The target was a response regulatory domain-containing protein from Alphaproteobacteria.

Target sequence: MDRLLSSSPPYALVVEGHVLVRMDAVAILEDAGFRVLDVVTGDEAMHLLDQHGREFALLFIAVGLSGQHDGFALARKAASEHPHIGILVASGHHTPAPGDLPDTACFIEKPFSAGVVHDHLRRILPDDRKPEALKSGSSPLRGL

Starting minibinder: MSKERKKLLAYLKIKYKYFKKYMKKLKRDYDFAKENSSDPKVPERHLRDYFIVEKYARIVKFLIFFLEQ

Co-folded model of the target and the binder:
């Protein structure tokens, strides 16, 4: 059964304060096949997770220069309360120390490419929570 | 045109399309927040973001034009 006749695409939540970085993350995830909701603050993200946490397959925390600590705290809380959500944290300035990230979360550096993001997503998400294009046996995504 | 210049041009054209798409989203977010949010900072944030993206979109459009010379 093709994608048009199957279940809805999985949802991703993007949390990033800087609009250009947020736009890039949204574009990368939409190209992978996610339906994407994006917010600016950790409080907004937690509100959506409290309301709709079961529907999210992925939490993408692309923290700019505003503070890696808030992104790490959000990742730890989400992993504790919603263990089904894959977590990807992106930062340009600070590499996480041991204990900063939950064991199941993945860290990438900014700037990030579509290829790097998609490769991490193939590894951290089970096939039933991936969009079709990232599942095992699918052709690699075309992109820049 | 060199191979590297062609790759850059293709990349910029894709970025330009995403800038335009995201500007439409930001405009919808602004319109919604203007009518539904009691906090004036929320629609102001969306408007600020819109003009940031617009500025970069214009720069990218000029770069595309320049590279196509």
């Amino acid at each position: 059964m093709d994608r048009l006749l199957s279940s809805s695409p999985p949802y991703a939540l993007v949390v990033e304060g800087h609009v250009l970085v947020r736009m890039d993350a949204v574009a990368i995830l939409e190209d992978a096949g996610f339906r994407v909701l994006d917010v600016v603050t950790g409080d907004e993200a937690m509100h959506l997770l409290d309301q709709h946490g079961r529907e999210f397959a992925l939490l993408f925390i692309a923290v700019g220069l505003s503070g890696q600590h808030d992104g790490f705290a959000l990742a730890r809380k989400a992993a504790s309360e919603h263990p089904h959500i894959g977590i990807l944290v992106a930062s340009g300035h600070h590499t996480p120390a041991p204990g900063d990230l939950p064991d199941t979360a993945c860290f990438i550096e900014k700037p990030f490419s579509a290829g790097v993001v998609h490769d991490h997503l193939r590894r951290i998400l089970p096939d039933d929570r991936k969009p079709e294009a990232l599942k095992s046996g699918s052709s690699p995504l075309r992109g820049l | 045109m060199s191979k590297e210049r062609k790759k850059l041009l293709a990349y910029l054209k894709i970025k330009y399309k995403y800038f335009k798409k995201y500007m439409k989203k930001l405009k919808r977010d602004y319109d919604f927040a203007k009518e539904n949010s009691s906090d004036p900072k929320v629609p102001e944030r969306h408007l600020r973001d819109y003009f940031i993206v617009e500025k970069y979109a214009r720069i990218v459009k000029f770069l595309i034009f320049f590279l196509e010379q």

All structures here were computed, and every effect on binding is a prediction drawn from the modelled interface rather than a measurement.

The first variant made K15E and D49E in the starting design, which served as the reference. K15, on the binder's first helix, had formed a salt bridge with target D24, while D49, on the second, lay against target V19 and paired with R22. This variant was predicted to associate far less readily than the reference and was dropped. E49 kept the aspartate's contacts, but E15 put a negative charge beside D24. Turning an attraction into a repulsion was the likelier cause.

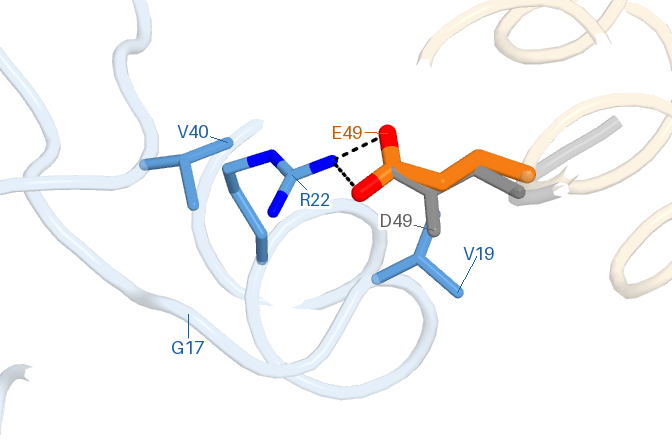
D49E with target G17, V19, R22 and V40, showing the old side chain in gray, the new one in orange and target residues in blue. These views use one predicted model apiece and draw its polar contacts as dashes; the text counts only contacts that most of the models share.

A10R and K25E both fell on the first helix, where A10 had no lasting contact with the target and K25 paired with its D38. As I read the prediction, the pair was a loss for binding. R10 found no partner, and E25 gave up the salt bridge and sat near target E30. This acidic patch probably disfavored another carboxylate.

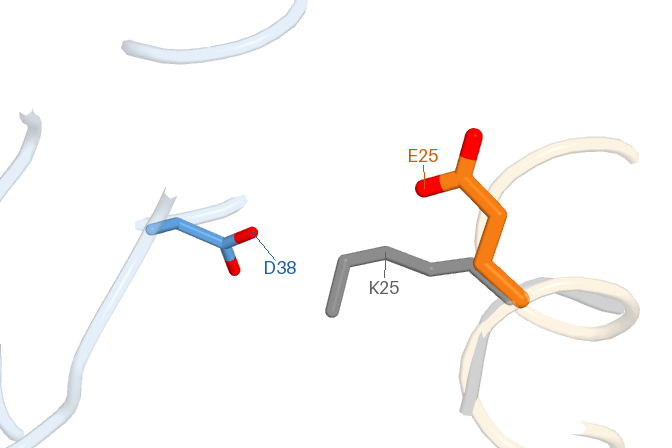
K25E with target D38.

The next variant combined K7E, at a first-helix position away from the target, with D49E, at the aspartate touching target V19 and R22. Our calculations indicated that it favored complex formation, and it became the reference. E7 made no steady contact and E49 kept the same partners. Elsewhere, binder Y18 gained packing on target D31 and Y22 on V26, while binder I52 left target L20 and V53 left V19. The longer glutamate may have let the helices settle differently, though I could not separate its effect from that of K7E. The result did point to K15E as the trouble in the first variant.

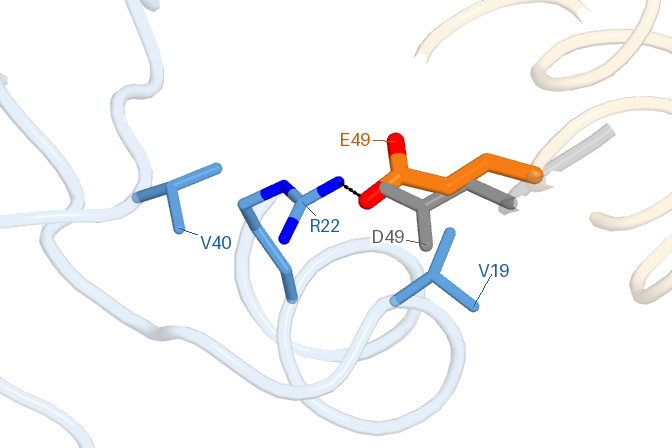
D49E with target V19, R22 and V40.

Y18R came with S37G, in a binder loop clear of the target. Y18 had rested on target A27, D31 and L144 and hydrogen-bonded to D31. Predicted affinity was about unchanged, so the reference stood. R18 lay along target M23, A27 and L144 and formed a salt bridge with D24, while G37 touched nothing. The new ion pair may have offset the lost tyrosine contacts.

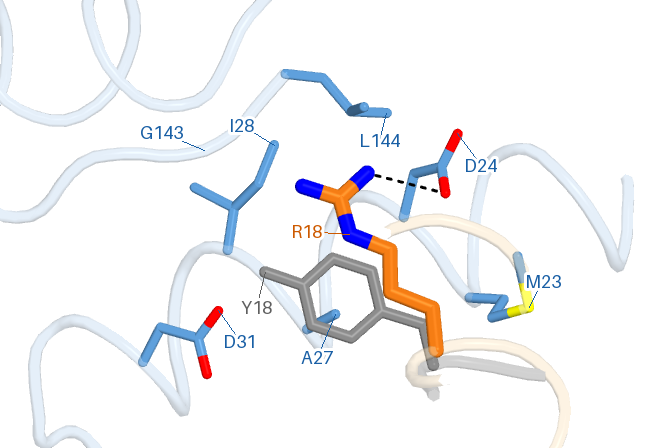
Y18R with target residues including M23, D24, A27, D31 and L144.

Consider next I14T and K17R on the first helix, where I14 only grazed target G143 and L144 and K17 had no regular partner. The pair was predicted to leave binding much as it was and was not kept. T14 lost touch with the target, R17 paired with target D31, and binder Y18 shifted its packing from D31 to M23. An exposed salt bridge often gains little over solvation by water, which might explain the flat result.

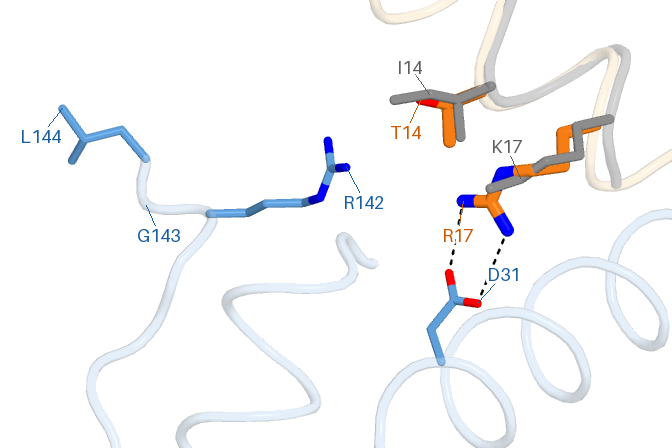
I14T and K17R with target D31, R142, G143 and L144.

L26F enlarged a first-helix residue that brushed target V19, and R45I replaced a second-helix arginine lying against target V40. The modelled variant associated far less readily than the reference. F26 packed against V19, but I45 made no steady contact. Binder Y22 also lost its hydrogen bond to target R22, and Y18 moved its own from D31 to E30. Either the bulky ring or the loss of the arginine could have unsettled the interface.

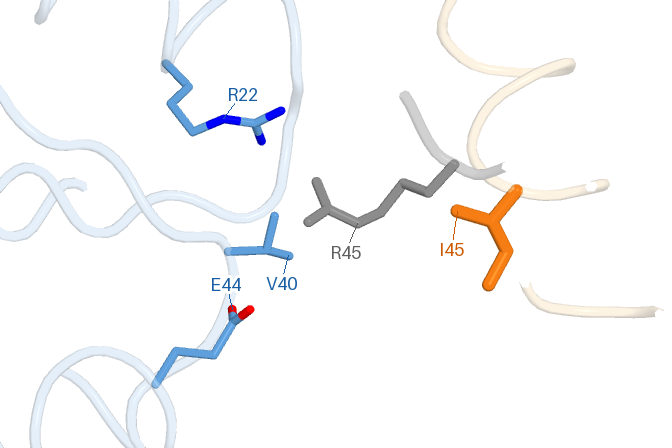
R45I with target R22, V40 and E44.

I14V and K15R were both conservative substitutions, at the light contact with target G143 and L144 and at the salt bridge to D24. To my eye the prediction made them a loss for binding. R15 still paired with D24, while V14 no longer reached the target. Binder Y11 came off target L144, and binder V53 regained V19. With the charge preserved, these small shifts did not clearly explain the decline.

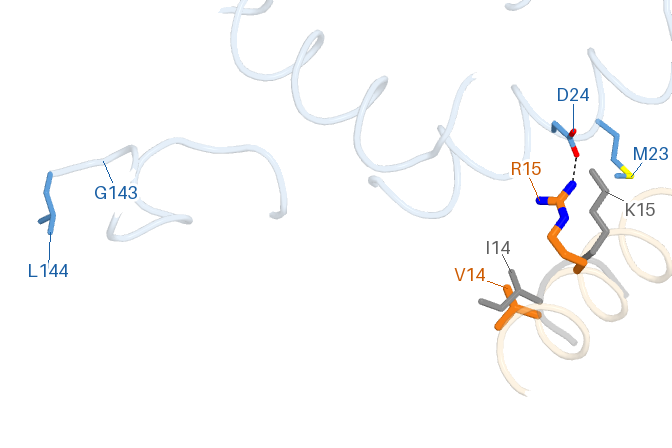
K15R and I14V with target M23, D24, G143 and L144.

I14T was then paired with F19A, again on the first helix. I14 had skimmed target G143 and L144, and F19 had packed against M23. The calculations favored complex formation, and this variant became the reference. T14 had no steady contact and A19 scarcely reached M23, but binder Y18 and Y56 both closed onto that methionine, with Y18 leaving target D31. Removing the phenyl ring plausibly made room for the tyrosines. Since I14T had appeared in a neutral pair, I suspected F19A, although it was never tested alone.

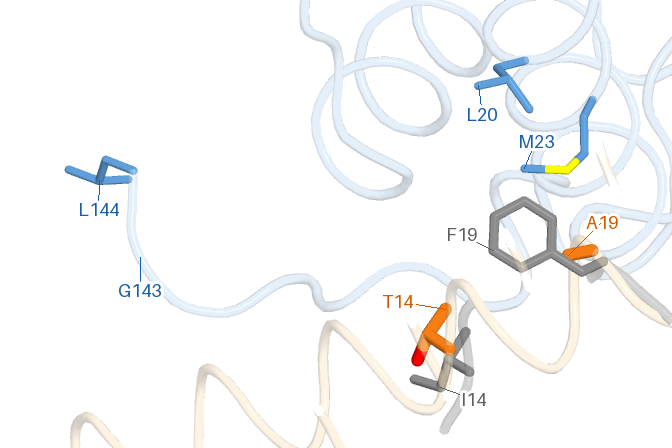
F19A and I14T with target L20, M23, G143 and L144.

K15A and R45Q removed the positive side chains that met target D24 and V40, respectively. Computed affinity fell, and the reference stayed. Neither A15 nor Q45 held on to the target, and binder Y18 slipped off target M23. Binder V53 gained packing on target V19 and M23, apparently too little to make up for a contact lost on each helix.

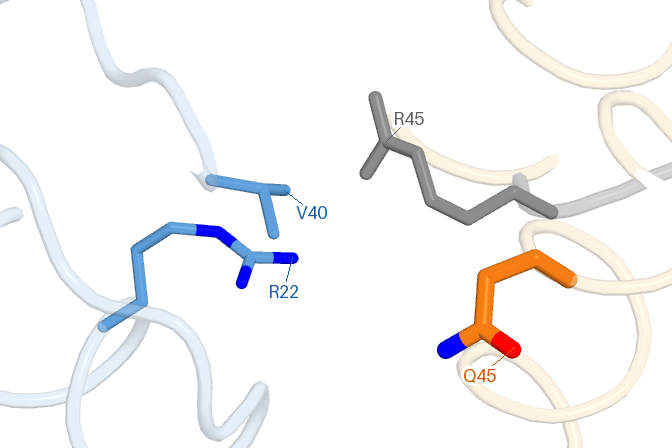
R45Q with target R22 and V40.

Take Y18R with A19M, where the tyrosine had covered target M23 and A27 and the alanine only just met M23. These substitutions were expected to worsen binding. R18 kept only A27, and M19 packed on M23 while binder Y56 lost it. Binder R45 gained a salt bridge to target E44, and V53 packed on V19. As Y18R had been tolerated earlier, refilling position 19 may have crowded out the tyrosine packing on M23.

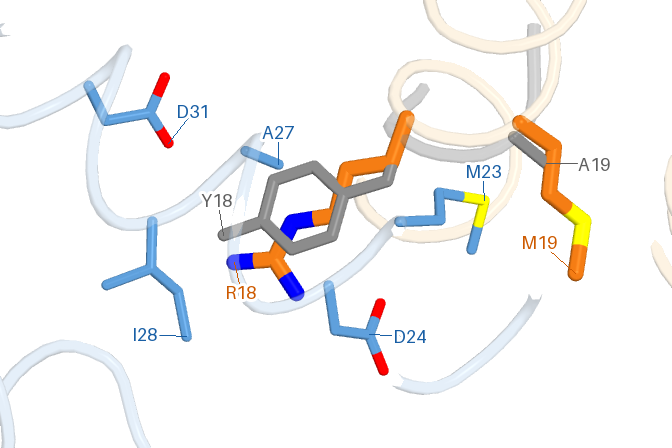
Y18R and A19M with target M23, D24, A27, I28 and D31.

In K25V with R45K, the original residues had paired with target D38 and leaned on target V40, respectively. The variant was predicted to associate less readily than the reference. V25 made no lasting contact, and K45 only grazed V40. Losing the salt bridge seemed a reasonable explanation, as with K25E, but the lighter contact at position 45 may also have counted.

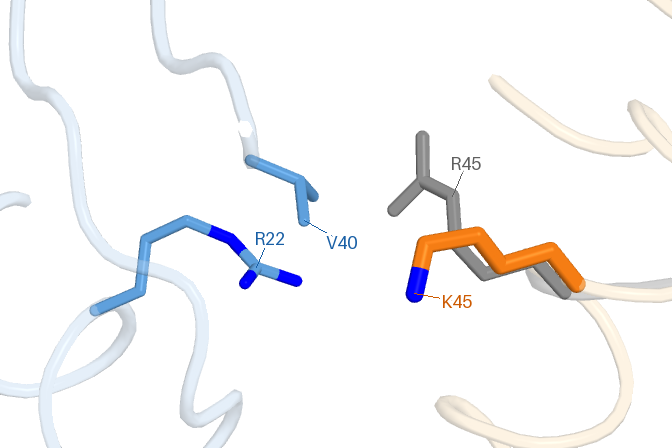
R45K with target R22 and V40.

K15R returned alongside Y18H, altering the salt bridge to target D24 and the ring over target M23 and A27. I read the prediction as essentially a non-event for binding, and the reference was retained. R15 kept the bridge, while H18 stayed on A27 and exchanged M23 for a hydrogen bond to target D31. Binder Y22 lost target V19. Arginine thus seemed able to stand in at position 15, at least in this setting.

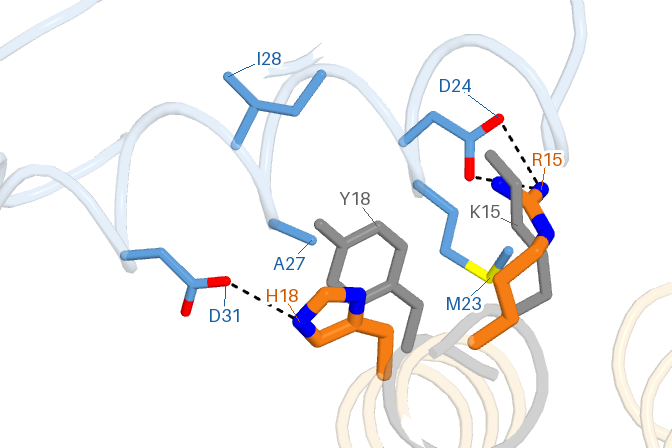
Y18H and K15R with target M23, D24, A27, I28 and D31.

Y22Q and V53L changed one residue on each helix. Y22 had packed against target V19, M23 and V26 and hydrogen-bonded to R22 and D38, whereas V53 lightly touched V19, L20 and M23. Our calculations indicated that the pair strongly disfavored complex formation. Q22 retained only M23 and the bond to D38. L53 packed on V19 and L20, binder T14 reached target L144, and binder R45 paired with E44. Most likely none of this could replace a ring that both covered hydrophobic surface and presented a hydroxyl to polar neighbors.

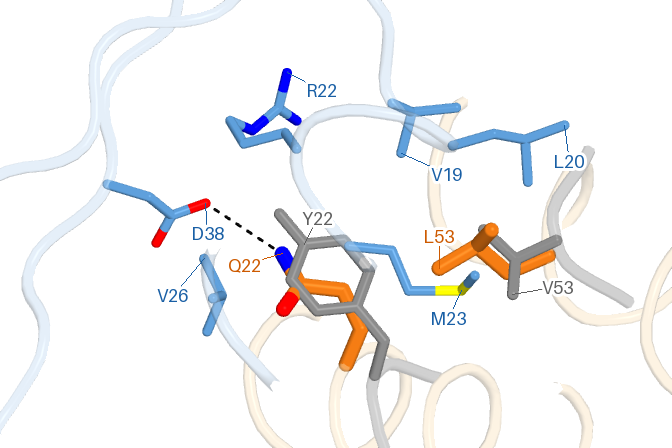
Y22Q and V53L with target V19, L20, R22, M23, V26 and D38.

R45M and E49L made two charged second-helix positions hydrophobic. R45 had rested on target V40, and E49 had touched V19 and paired with R22. Predicted affinity was reduced. M45 made no steady contact, and L49 kept V19 without the salt bridge. Among other shifts, binder Y22 and I52 left V19, and binder D29 came near the like charge of target D38. The glutamate probably suited this spot because it served both the valine and the arginine.

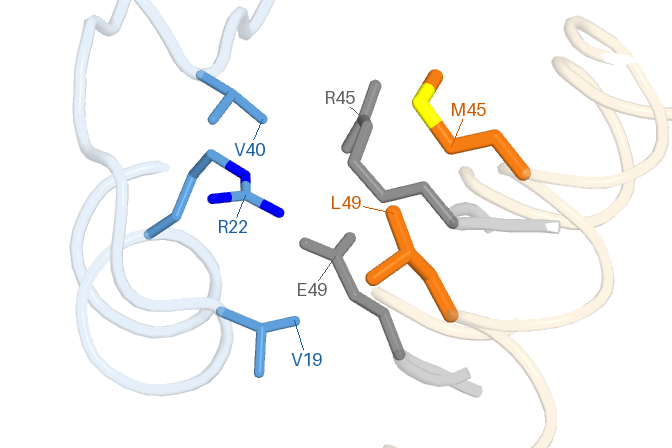
E49L and R45M with target V19, R22 and V40.

Now consider R45K with I52M, at second-helix residues that packed against target V40 and V19, respectively. In the model they tended to worsen binding. Both new side chains kept those partners, and binder Y22 lost V19, as it had in a neutral variant. The contacts offered no clear explanation.

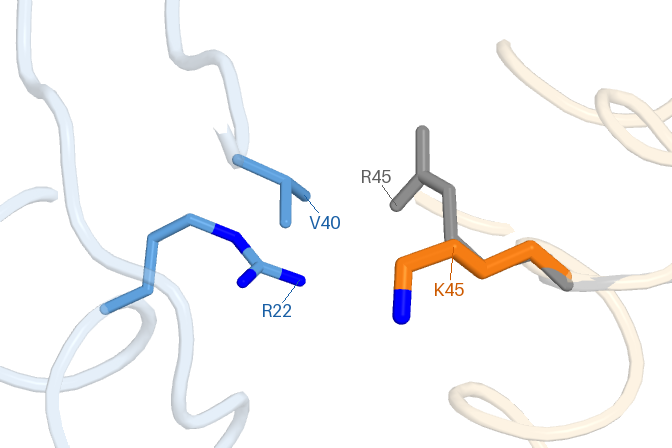
R45K with target R22 and V40.

Y18H was tried again, this time with Q69N. Y18 had lain over target M23 and A27, and Q69, at the binder's C terminus, had no partner. The variant was predicted to associate about as readily as the reference and was not adopted. N69 stayed clear of the target, and H18 again touched A27 and hydrogen-bonded to target D31. Binder V53 gained target M23 as Y22 lost V19. Histidine appeared to trade packing for a polar contact at little cost.

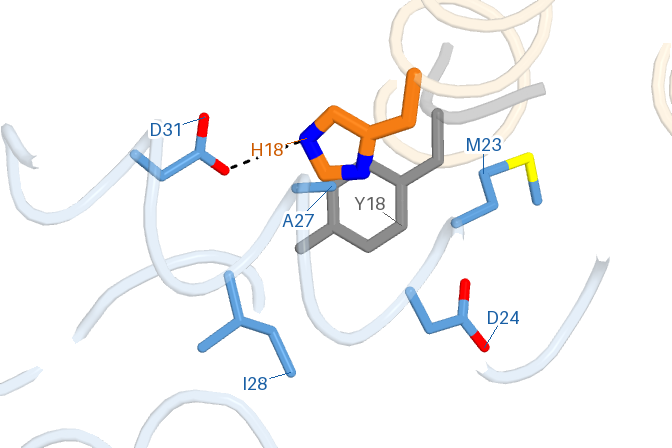
Y18H with target M23, D24, A27, I28 and D31.

V53N and Y56I sat a turn apart on the second helix. V53 had brushed target V19, L20 and M23, and Y56 had packed on L20 and M23. The way I see the prediction, this was a large loss for binding. N53 grazed V19 and M23, and I56 kept only L20. Binder R45 left target V40, and binder K21 lost its salt bridge to E30, although K17 gained one to D31. A polar amide and a shorter side chain probably covered this hydrophobic patch poorly.

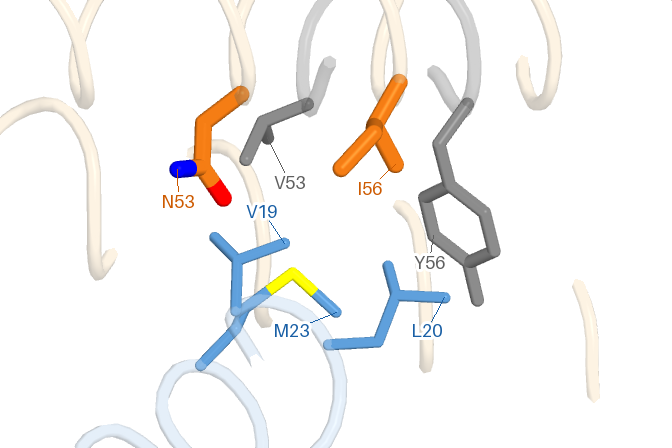
Y56I and V53N with target V19, L20 and M23.

K15Y and Y18W replaced the lysine paired with target D24 and the tyrosine over target M23 and A27. The calculations disfavored complex formation relative to the reference. Y15 hardly touched D24, while W18 lay on target A27 and I28 and hydrogen-bonded to D31, leaving M23. Histidine had made a similar trade without harm, so I leaned toward the missing salt bridge as the cause.

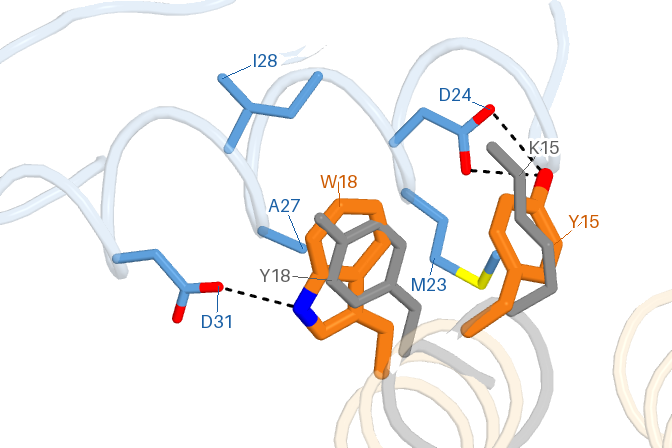
Y18W and K15Y with target M23, D24, A27, I28 and D31.

K15N and E49W changed the residues that formed salt bridges with target D24 and R22, the latter also touching V19. Modelled affinity was reduced, and the reference stood. N15 only skimmed M23 and D24, while W49 spread over V19, R22 and V40. Binder R45 lost V40 and Y22 lost V19, and binder K17 and K21 paired with target D31, K21 abandoning E30. The indole's broader packing apparently did not repay the lost charge pairs.

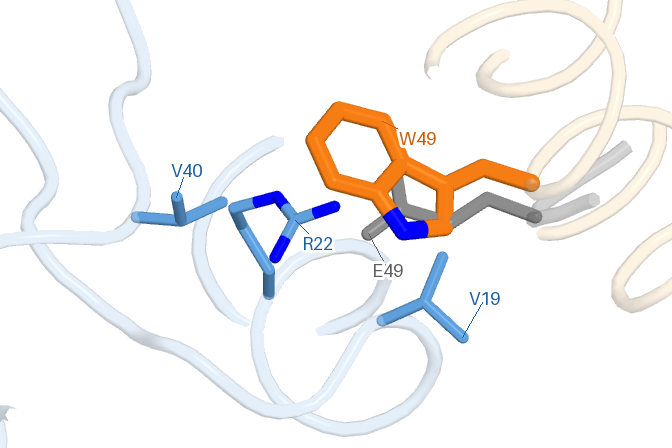
E49W with target V19, R22 and V40.

The best design therefore carried K7E, I14T, F19A and D49E. It was predicted to bind far better than the starting design, with a confidently modelled interface.

Final sequence: MSKERKELLAYLKTKYKYAKKYMKKLKRDYDFAKENSSDPKVPERHLREYFIVEKYARIVKFLIFFLEQ

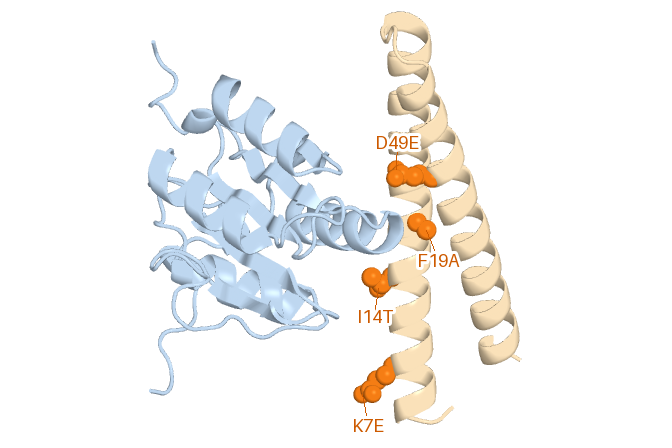
The final complex, with the target in pale blue, the binder in pale orange and the side chains that differ from the start as orange spheres.

Although substitutions always came in pairs, the predictions consistently favored a binder that covered the target's hydrophobic patch at V19, L20, M23, V26 and A27 and matched the charges around it. Binder Y22 supplied both aromatic packing and hydrogen bonds to target R22 and D38. Binder Y18 and Y56 shared target M23, apparently helped by a small residue at position 19, while I52 and V53 offered hydrophobic side chains toward V19. Position 18 was fairly forgiving and accepted histidine.

Around that core, the models favored positive residues at binder positions 15 and 25, facing target D24 and D38, and an acid at 49, facing R22. Binder K21 paired with target E30 but was never varied. Arginine looked best at 45, against target V40, since every variant that replaced it fared worse, even with lysine. The predictions argued against acidic or neutral residues at 15 and 25, giving up the charge at 49, renewed bulk at 19, a polar residue at 53, and replacing the tyrosines at 22 and 56 with smaller side chains.